An antibody Fv against a Bdellovibrio Hpt domain

A histidine, the only one in the target sequence, sits on a helix within the site this antibody Fv is modelled to cover. The target is an Hpt domain-containing protein from Bdellovibrio sp. All structures here are computed, and each effect reflects a model's assessment of the interface rather than a measurement.

Target: MSEKIDIPLDARLKYVERRKQDLADCRTAISKLDFKCLERVGHQIKGNATTFGFDELSTIAIEMENQALKKDVEKLKTTLKKFETYLARLK

Starting design: VH: EVQLVESGGGLVQPGGSLRLSCAASGYSIDDDNLHWVRQAPGKGLEWVGMIIAQEDFTRFNPNFKDRFTISADTSKNTAYLQMNSLRAEDTAVYYCATVQGYGGRFDYWGQGTLVTVSS VL: DIQMTQSPSSLSASVGDRVTITCKSSQSLLYSGFKKNFLAWYQQKPGKAPKLLIYWADKLESGVPSRFSGSGSGTDFTLTISSLQPEDFATYYCQQTVTTSPTFGQGTKVEIK

Predicted structure:
Amino acid sequence: MSEKIDIPLDARLKYVERRKQDLADCRTAISKLDFKCLERVGHQIKGNATTFGFDELSTIAIEMENQALKKDVEKLKTTLKKFETYLARLK
Amino acid sequence: EVQLVESGGGLVQPGGSLRLSCAASGYSIDDDNLHWVRQAPGKGLEWVGMIIAQEDFTRFNPNFKDRFTISADTSKNTAYLQMNSLRAEDTAVYYCATVQGYGGRFDYWGQGTLVTVSS
Amino acid sequence: DIQMTQSPSSLSASVGDRVTITCKSSQSLLYSGFKKNFLAWYQQKPGKAPKLLIYWADKLESGVPSRFSGSGSGTDFTLTISSLQPEDFATYYCQQTVTTSPTFGQGTKVEIK
Repeated sequence: MSEKIDIPLDARLKYVERRKQDLADCRTAISKLDFKCLERVGHQIKGNATTFGFDELSTIAIEMENQALKKDVEKLKTTLKKFETYLARLK
Repeated sequence: EVQLVESGGGLVQPGGSLRLSCAASGYSIDDDNLHWVRQAPGKGLEWVGMIIAQEDFTRFNPNFKDRFTISADTSKNTAYLQMNSLRAEDTAVYYCATVQGYGGRFDYWGQGTLVTVSS
Repeated sequence: DIQMTQSPSSLSASVGDRVTITCKSSQSLLYSGFKKNFLAWYQQKPGKAPKLLIYWADKLESGVPSRFSGSGSGTDFTLTISSLQPEDFATYYCQQTVTTSPTFGQGTKVEIK
């Protein structure tokens, strides 16, 4: 978590809860080969995660967005596991 | 192509209020952070505030605390800057700008809209 | 919060000159999570919106001529124009985005001599 984050705890917790829903949505998207959903979710998280102090999540999102653009299902599965593991650490 | 168009500027008396609009096209305002920046005549750039529309989250320059609010209407793909209790020092061109990606830089800017606060 | 100070405030130069503008921040701009200096440079011409030139202190934005370069780290940063062209007469701003409250330098006006 970045040392320069000045965000209220409740805003950060709400952010994390929304990312858990994104993970569930991404799992559904990969099973349907809906790469546009994965791309959009990756793009959004890439752009906003650092504001809330979740720099590693931004890195994961960059990977996911790029892999979705390339339609790389196997790498996407690995990246979604990273996403899940990261969110589990934040509890 | 990403475009941002500000509107709603004009002449207003001190103590008055004005709402600026930033209409976005070429992307959804839910996808990227949007910032307001102002520039007084002959002066430098000053950050006003920002919104992450997807997260319903805003931040403001402390110099504008309690006088300005930022909102978004995603159905119109438009962000707003509500300015209240306006002072002569708020006279400026107001720009909106968006951030593409991480690492904080303003990739796209609108043309600006002039707000003049004068008797 | 983080104060940004540019030097000089203005300068006069001829086409072909090498131009150097400095930006100093009151705190380090190294963003530890990414190991990048979150400093950007913008060009602004009269009556126009600012245009991004450089981000992360030294990364050239797509479409920006290679005569522009950025350098520095921590608190001290430099924008260099290796051979000034007629279209480069403008005001240049540095900006930090390390914090959630970005701040700009006061600007450097580059004028034709």

Numbering runs sequentially along each chain. Binder residues are marked VH or VL, and unmarked residues belong to the target. Each candidate is compared with the baseline, the best design so far.

Do VH Y102P and VL T100N, in the two CDR3 loops, hurt binding?

Prediction: No, they help, and both enter the baseline. VH Pro102 rests against Lys46 and Ile62, as the tyrosine did. VL Thr100 only grazed Ile7 and Thr51, whereas the asparagine lies against Thr51 and hydrogen-bonds to its backbone. The VH Asp31 backbone also gains a bond to His43. The new bonds or a stiffer loop could be responsible.

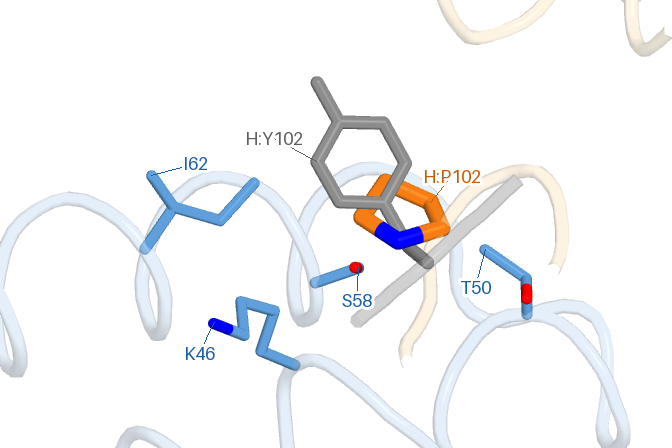
VH Y102P near Lys46 and Ile62, with the old side chain gray, the new one orange and target residues blue. In every panel, a dashed line is a polar contact in that particular model; a bond that most other predictions lack is treated as absent in the text.

Is the VL Y31E candidate expected to keep, gain or lose binding?

Prediction: Likely to lose binding, so the baseline stands. In CDR-L1, VL Tyr31 leans on Asp55 and hydrogen-bonds to it. Glutamate puts a negative charge beside that acid, and the repulsion probably outweighs the hydrogen bonds gained elsewhere.

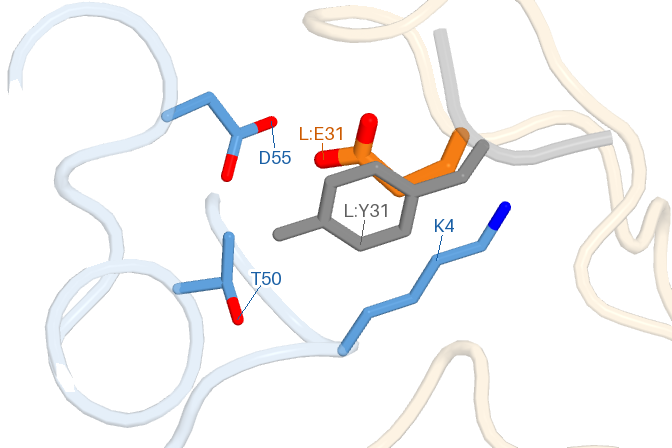
VL Y31E with Lys4, Thr50 and Asp55.

Would the Fv bind better or worse after VH S28T and VH P102G?

Prediction: Far worse, and neither is kept. VH Thr28 loses the serine's faint contact with Arg40. VH Gly102 gives up the proline's packing against Lys46 and Ile62, only skimming Lys46 and Gly47. Lost packing and a looser CDR-H3 seem the likelier cause, though the substitutions are not tested apart.

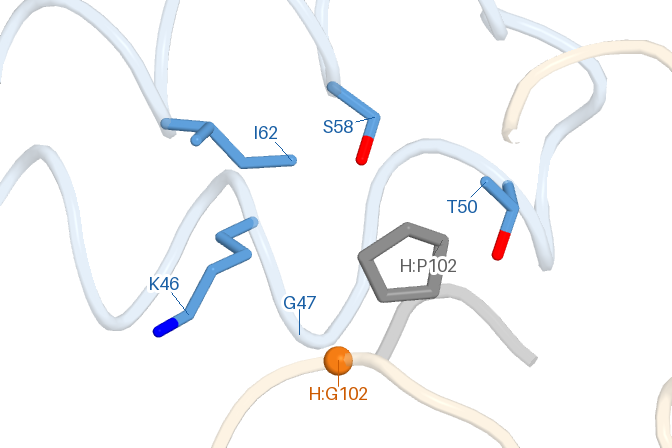
VH P102G with Lys46, Gly47 and Ile62.

Do VH D32A and VL F34I weaken binding?

Prediction: Yes, greatly, and both are dropped. Alanine cannot make the hydrogen bond from VH Asp32 to His43. VL Phe34 spans Thr50, Asp55 and Ser58, while the smaller isoleucine reaches only Asp55. The Fv shifts on the target, and VH Asp31 loses its salt bridge to Arg40, suggesting that one or both original residues help position the binder.

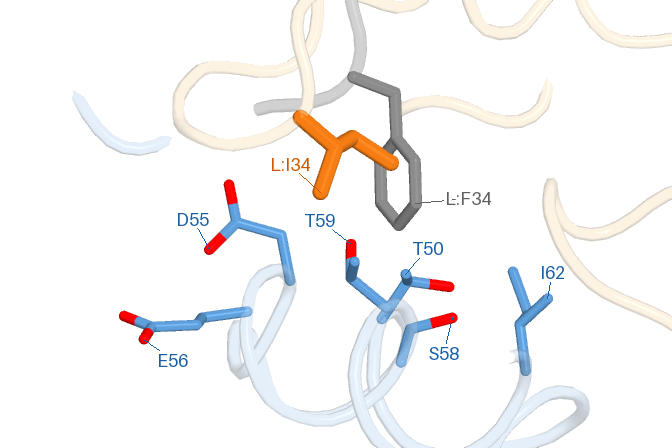
VL F34I with Thr50, Asp55 and Ser58.

Should we expect VH S28D to keep, gain or lose binding?

Prediction: Likely to gain binding, and it joins the baseline. In CDR-H1, VH Ser28 hardly reaches Arg40, but aspartate forms a salt bridge with it. This substitution comes alone, so the gain is its own, most plausibly from offering the positive arginine a second acidic partner alongside VH Asp31.

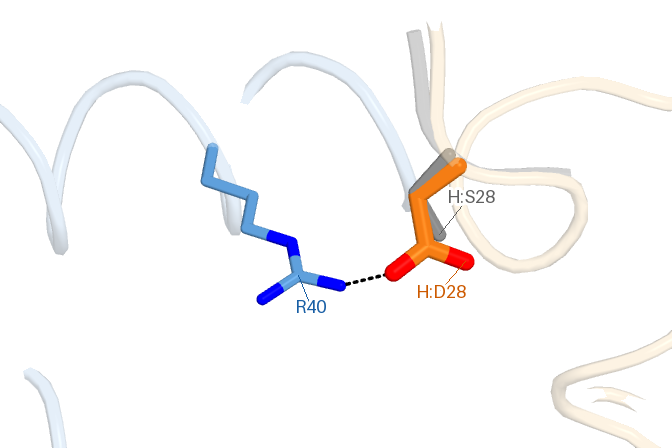
VH S28D with Arg40.

Would binding be better or worse with VH D28W and VH F57S?

Prediction: Much worse, leaving the baseline unchanged. Tryptophan removes the charge that paired with Arg40, and serine removes the CDR-H2 ring that lay against Ile7 and Phe52. The model cannot place this candidate reliably, so its new contacts are unknown and either loss could matter.

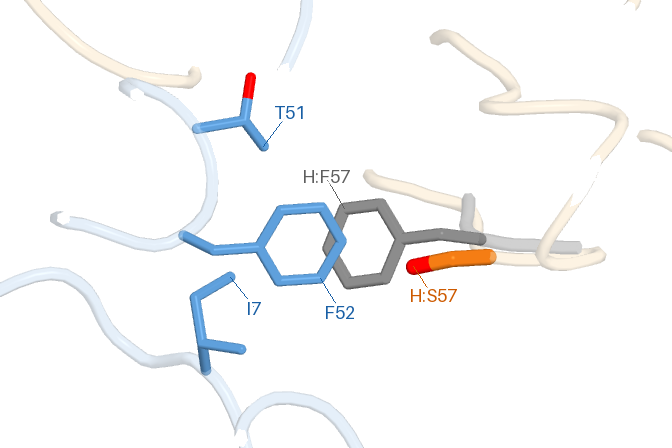
VH F57S, laid onto the earlier design's pose, with Ile7, Thr51 and Phe52.

Does combining VH D28Y with VH E55G hurt binding?

Prediction: Yes, severely, and the pair is discarded. VH Tyr28 lies against Arg40 and bonds to Gln44 through its backbone, but offers no salt bridge. VH Glu55 in CDR-H2 paired with Arg18 and Arg19 and touched Tyr15 and Phe52; glycine merely brushes Arg18. The binder shifts, with VH Asp31 trading Arg40 for Arg19. Removing two acids probably undermines the match to this arginine-rich surface.

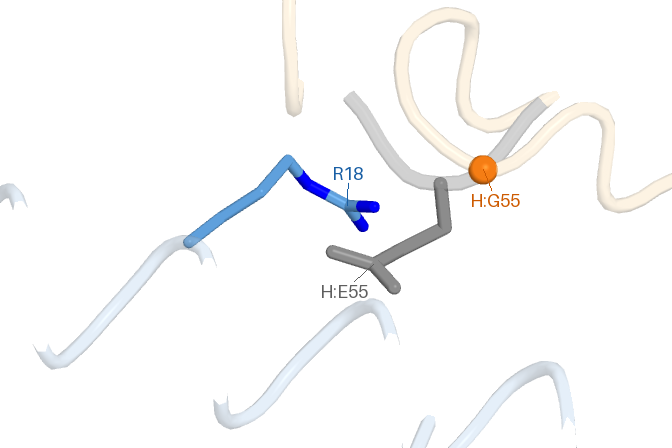
VH E55G with Arg18, the old binder laid onto the new pose.

Is a candidate with VH F57Y and VL T99S likely to keep, gain or lose binding?

Prediction: Likely to lose a great deal, so neither is adopted. VH Tyr57 meets Ile7 and Phe52 just as phenylalanine does, and VL Ser99 grazes Lys4 where threonine had no lasting contact. The contacts do not explain the loss. A hydroxyl may be costly in that nonpolar patch, but this is conjecture.

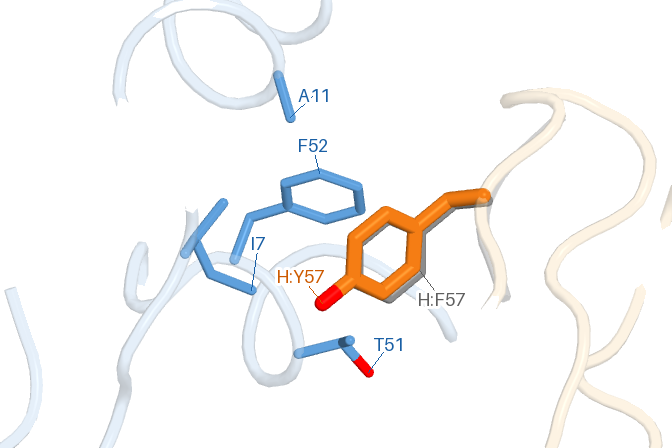
VH F57Y with Ile7, Ala11, Thr51 and Phe52.

Would the Fv bind better or worse after VL G33S and VL S101D?

Prediction: Better, and both pass into the baseline. VL Gly33 scarcely meets Asp55, whereas serine sits against it and adds a hydrogen bond. VL residue 101 has no stable target contact in either form. Although CDR-L1 gives up some packing on Thr50 and Ser58, the extra bond to Asp55 is a plausible source of the gain. An indirect contribution from VL Asp101 remains possible.

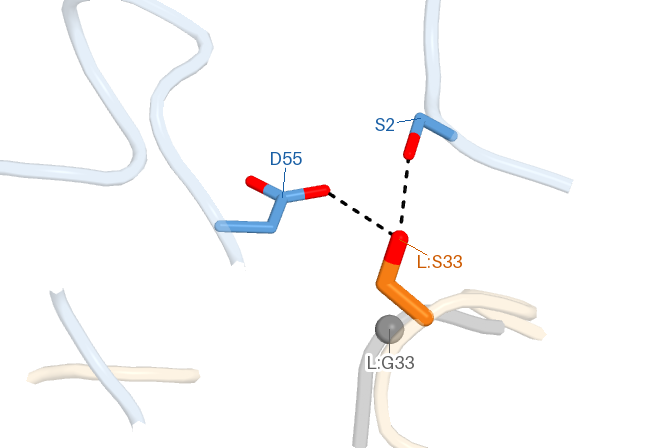
VL G33S with Ser2 and Asp55.

Does VH A53T hurt binding?

Prediction: No, binding is essentially unchanged, and the baseline keeps alanine. Neither side chain at this CDR-H2 position steadily engages the target, which presumably explains the tolerance.

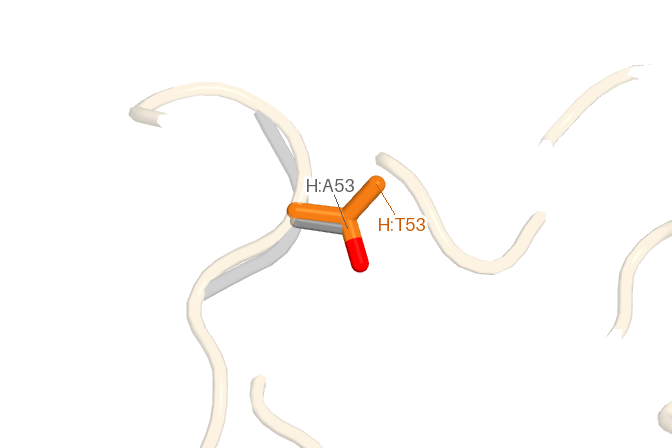
VH A53T, with no target residue near enough to draw.

Are VH Q54T and VH Q100V together expected to keep, gain or lose binding?

Prediction: Likely to lose heavily, and both are set aside. VH Gln54 hydrogen-bonds to Gln44 and Asn48, which the shorter threonine hardly reaches. In CDR-H3, VH residue 100 swaps a faint contact with His43 for faint ones with Lys46 and Gly47. The missing bonds are the visible loss, but valine may contribute too.

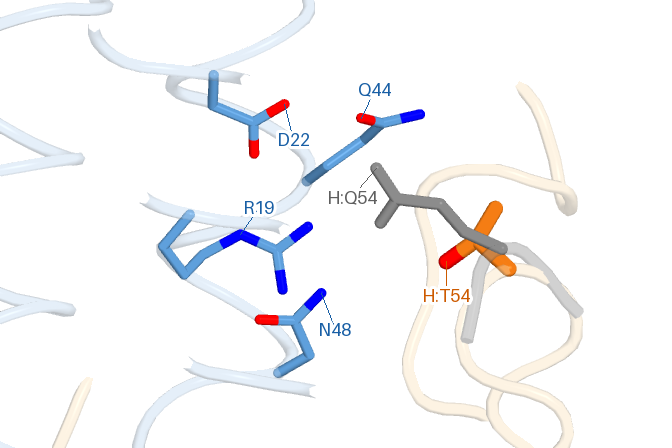
VH Q54T with Gln44 and Asn48.

Would binding be better or worse after VH D32N and VH Q100V?

Prediction: Far worse, so the baseline holds. VH Asn32 loses the aspartate's hydrogen bond to His43, while VH Val100 presses closer to that histidine than glutamine did. The bonds from VH Asp31 to His43 and VH Gln54 to Asn48 also disappear. Nonpolar contact apparently fails to replace this polar network.

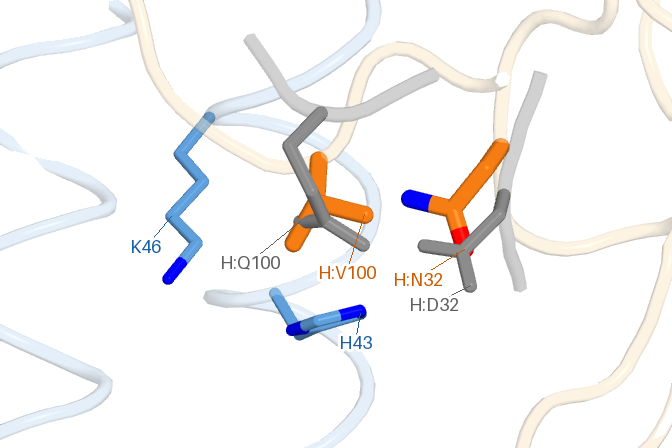
VH Q100V and VH D32N with His43 and Lys46.

Does VH R105E impair binding?

Prediction: Yes, and arginine stays. Neither residue makes a lasting target contact, yet VH Pro102 leaves Ile62 and VH Asp31 loses its bond to His43, while contacts with Gln44 and Lys4 appear. The charge reversal may act indirectly, through the shape of CDR-H3.

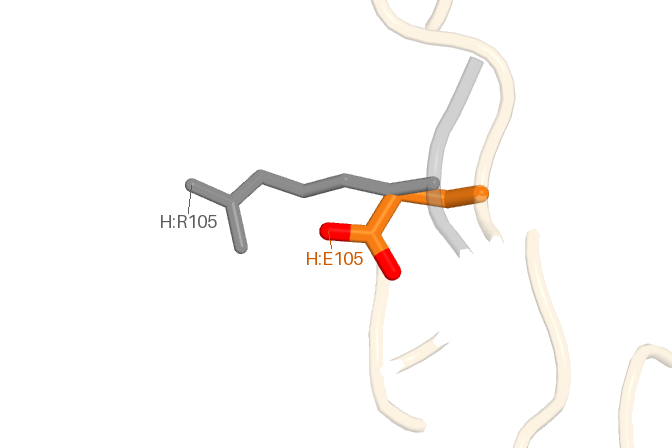
VH R105E, with no target residue within drawing range.

Should a candidate pairing VH D32N with VH Q54T keep, gain or lose binding?

Prediction: Likely to lose binding, and it is not retained. This time VH Asn32 preserves the bond to His43, but VH Thr54 again lacks the bonds to Gln44 and Asn48. The loss is smaller than when either substitution accompanies VH Q100V, hinting that the valine carries a cost of its own.

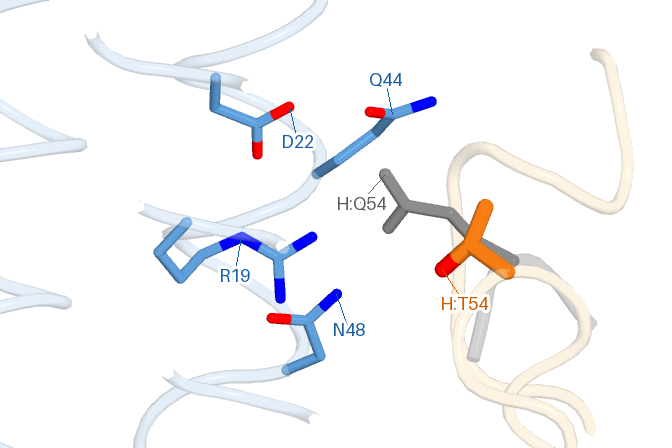
VH Q54T with Arg19, Asp22, Gln44 and Asn48.

Would the Fv bind better or worse after VL L30Y?

Prediction: Neither, it should be similar, and leucine remains. VL Leu30 only brushes Met1, and tyrosine finds no steady partner, so little seems to depend on this CDR-L1 contact.

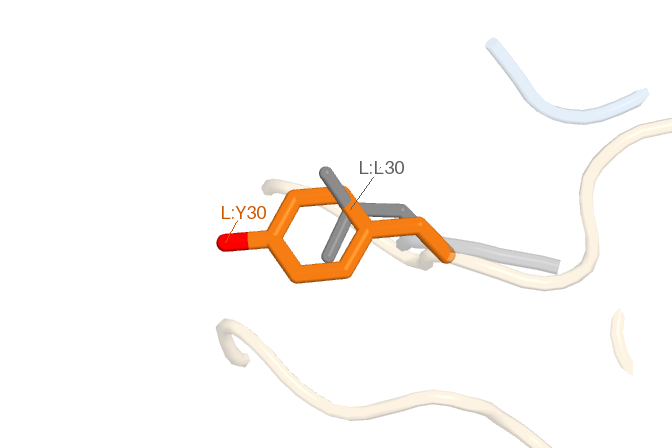
VL L30Y, with no target residue close enough to show.

Do VH Q100E and VH G101L hurt binding?

Prediction: Yes, badly, and neither goes forward. VH residue 100 moves its light touch from His43 to Lys46 without forming a salt bridge. VH Leu101 packs against Lys46, which glycine only skimmed, but VH Asp31 loses packing on Arg40 and VL Phe34 on Asp55. Added bulk or charge in CDR-H3 may unsettle the neighboring loops.

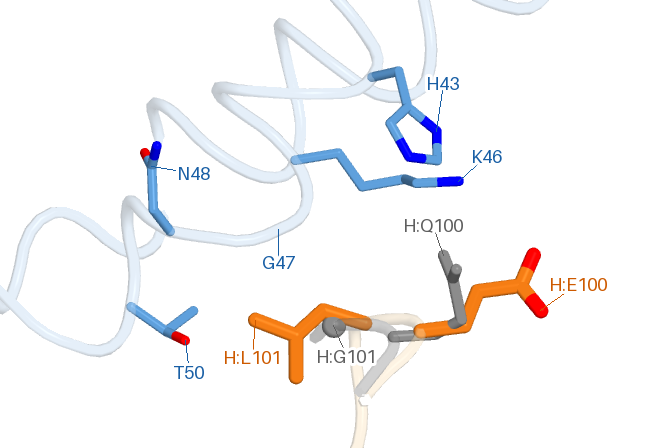
VH G101L and VH Q100E with His43, Lys46 and Gly47.

Is the candidate with VH D30G and VL Y31L expected to keep, gain or lose binding?

Prediction: Likely to lose binding, so the baseline is unchanged. VH residue 30 is marginal either way, grazing Arg40 and Gln44 before and only Gln44 after. VL Leu31 lacks the tyrosine's hydroxyl and hardly reaches Asp55, and VH Gln54 lets go of Gln44. The lost bond to Asp55 may matter, as with VL Y31E, though the glycine could share responsibility.

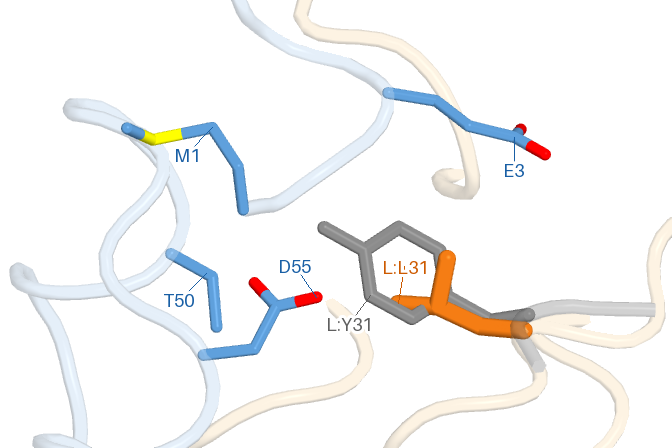
VL Y31L with Thr50 and Asp55.

The best design overall carries VH S28D and Y102P with VL G33S, T100N and S101D. It is predicted to bind far better than the start, and its interface is modelled with confidence.

Final design: VH: EVQLVESGGGLVQPGGSLRLSCAASGYDIDDDNLHWVRQAPGKGLEWVGMIIAQEDFTRFNPNFKDRFTISADTSKNTAYLQMNSLRAEDTAVYYCATVQGPGGRFDYWGQGTLVTVSS VL: DIQMTQSPSSLSASVGDRVTITCKSSQSLLYSSFKKNFLAWYQQKPGKAPKLLIYWADKLESGVPSRFSGSGSGTDFTLTISSLQPEDFATYYCQQTVTNDPTFGQGTKVEIK

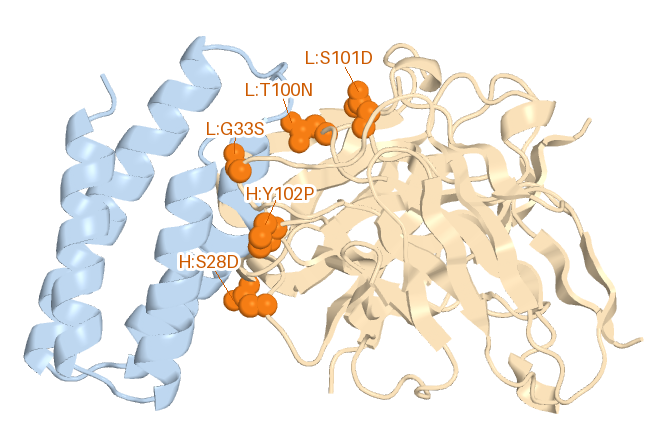
The final complex, with the target pale blue, the binder pale orange and side chains that differ from the start as orange spheres.

The predictions favor acids facing the target's arginines: VH Asp28 and VH Asp31 at Arg40, and VH Glu55 at Arg18 and Arg19. The target's Asp6 pairs with VH Arg59, while Asp55 suits neutral hydrogen-bond donors, VL Tyr31 and VL Ser33. Along the histidine's helix, the favored partners are polar: VH Asp32 for His43, VH Asn33 for the Gly47 backbone, VH Gln54 for Gln44 and Asn48, and VL Asn100 for the Thr51 backbone. Nonpolar packing comes from VH Ile52 and VH Phe57 around Phe52, VH Pro102 at Ile62, and VL Phe34 at Thr50.

The predictions disfavor an acid at VL position 31 and a charge reversal at VH Arg105. On the less certain evidence of paired substitutions, they also advise against removing the acids that meet the arginines, shortening the hydrogen-bonding side chains, shrinking the packing residues, adding a hydroxyl to VH Phe57, or replacing VH Gln100 and VH Gly101.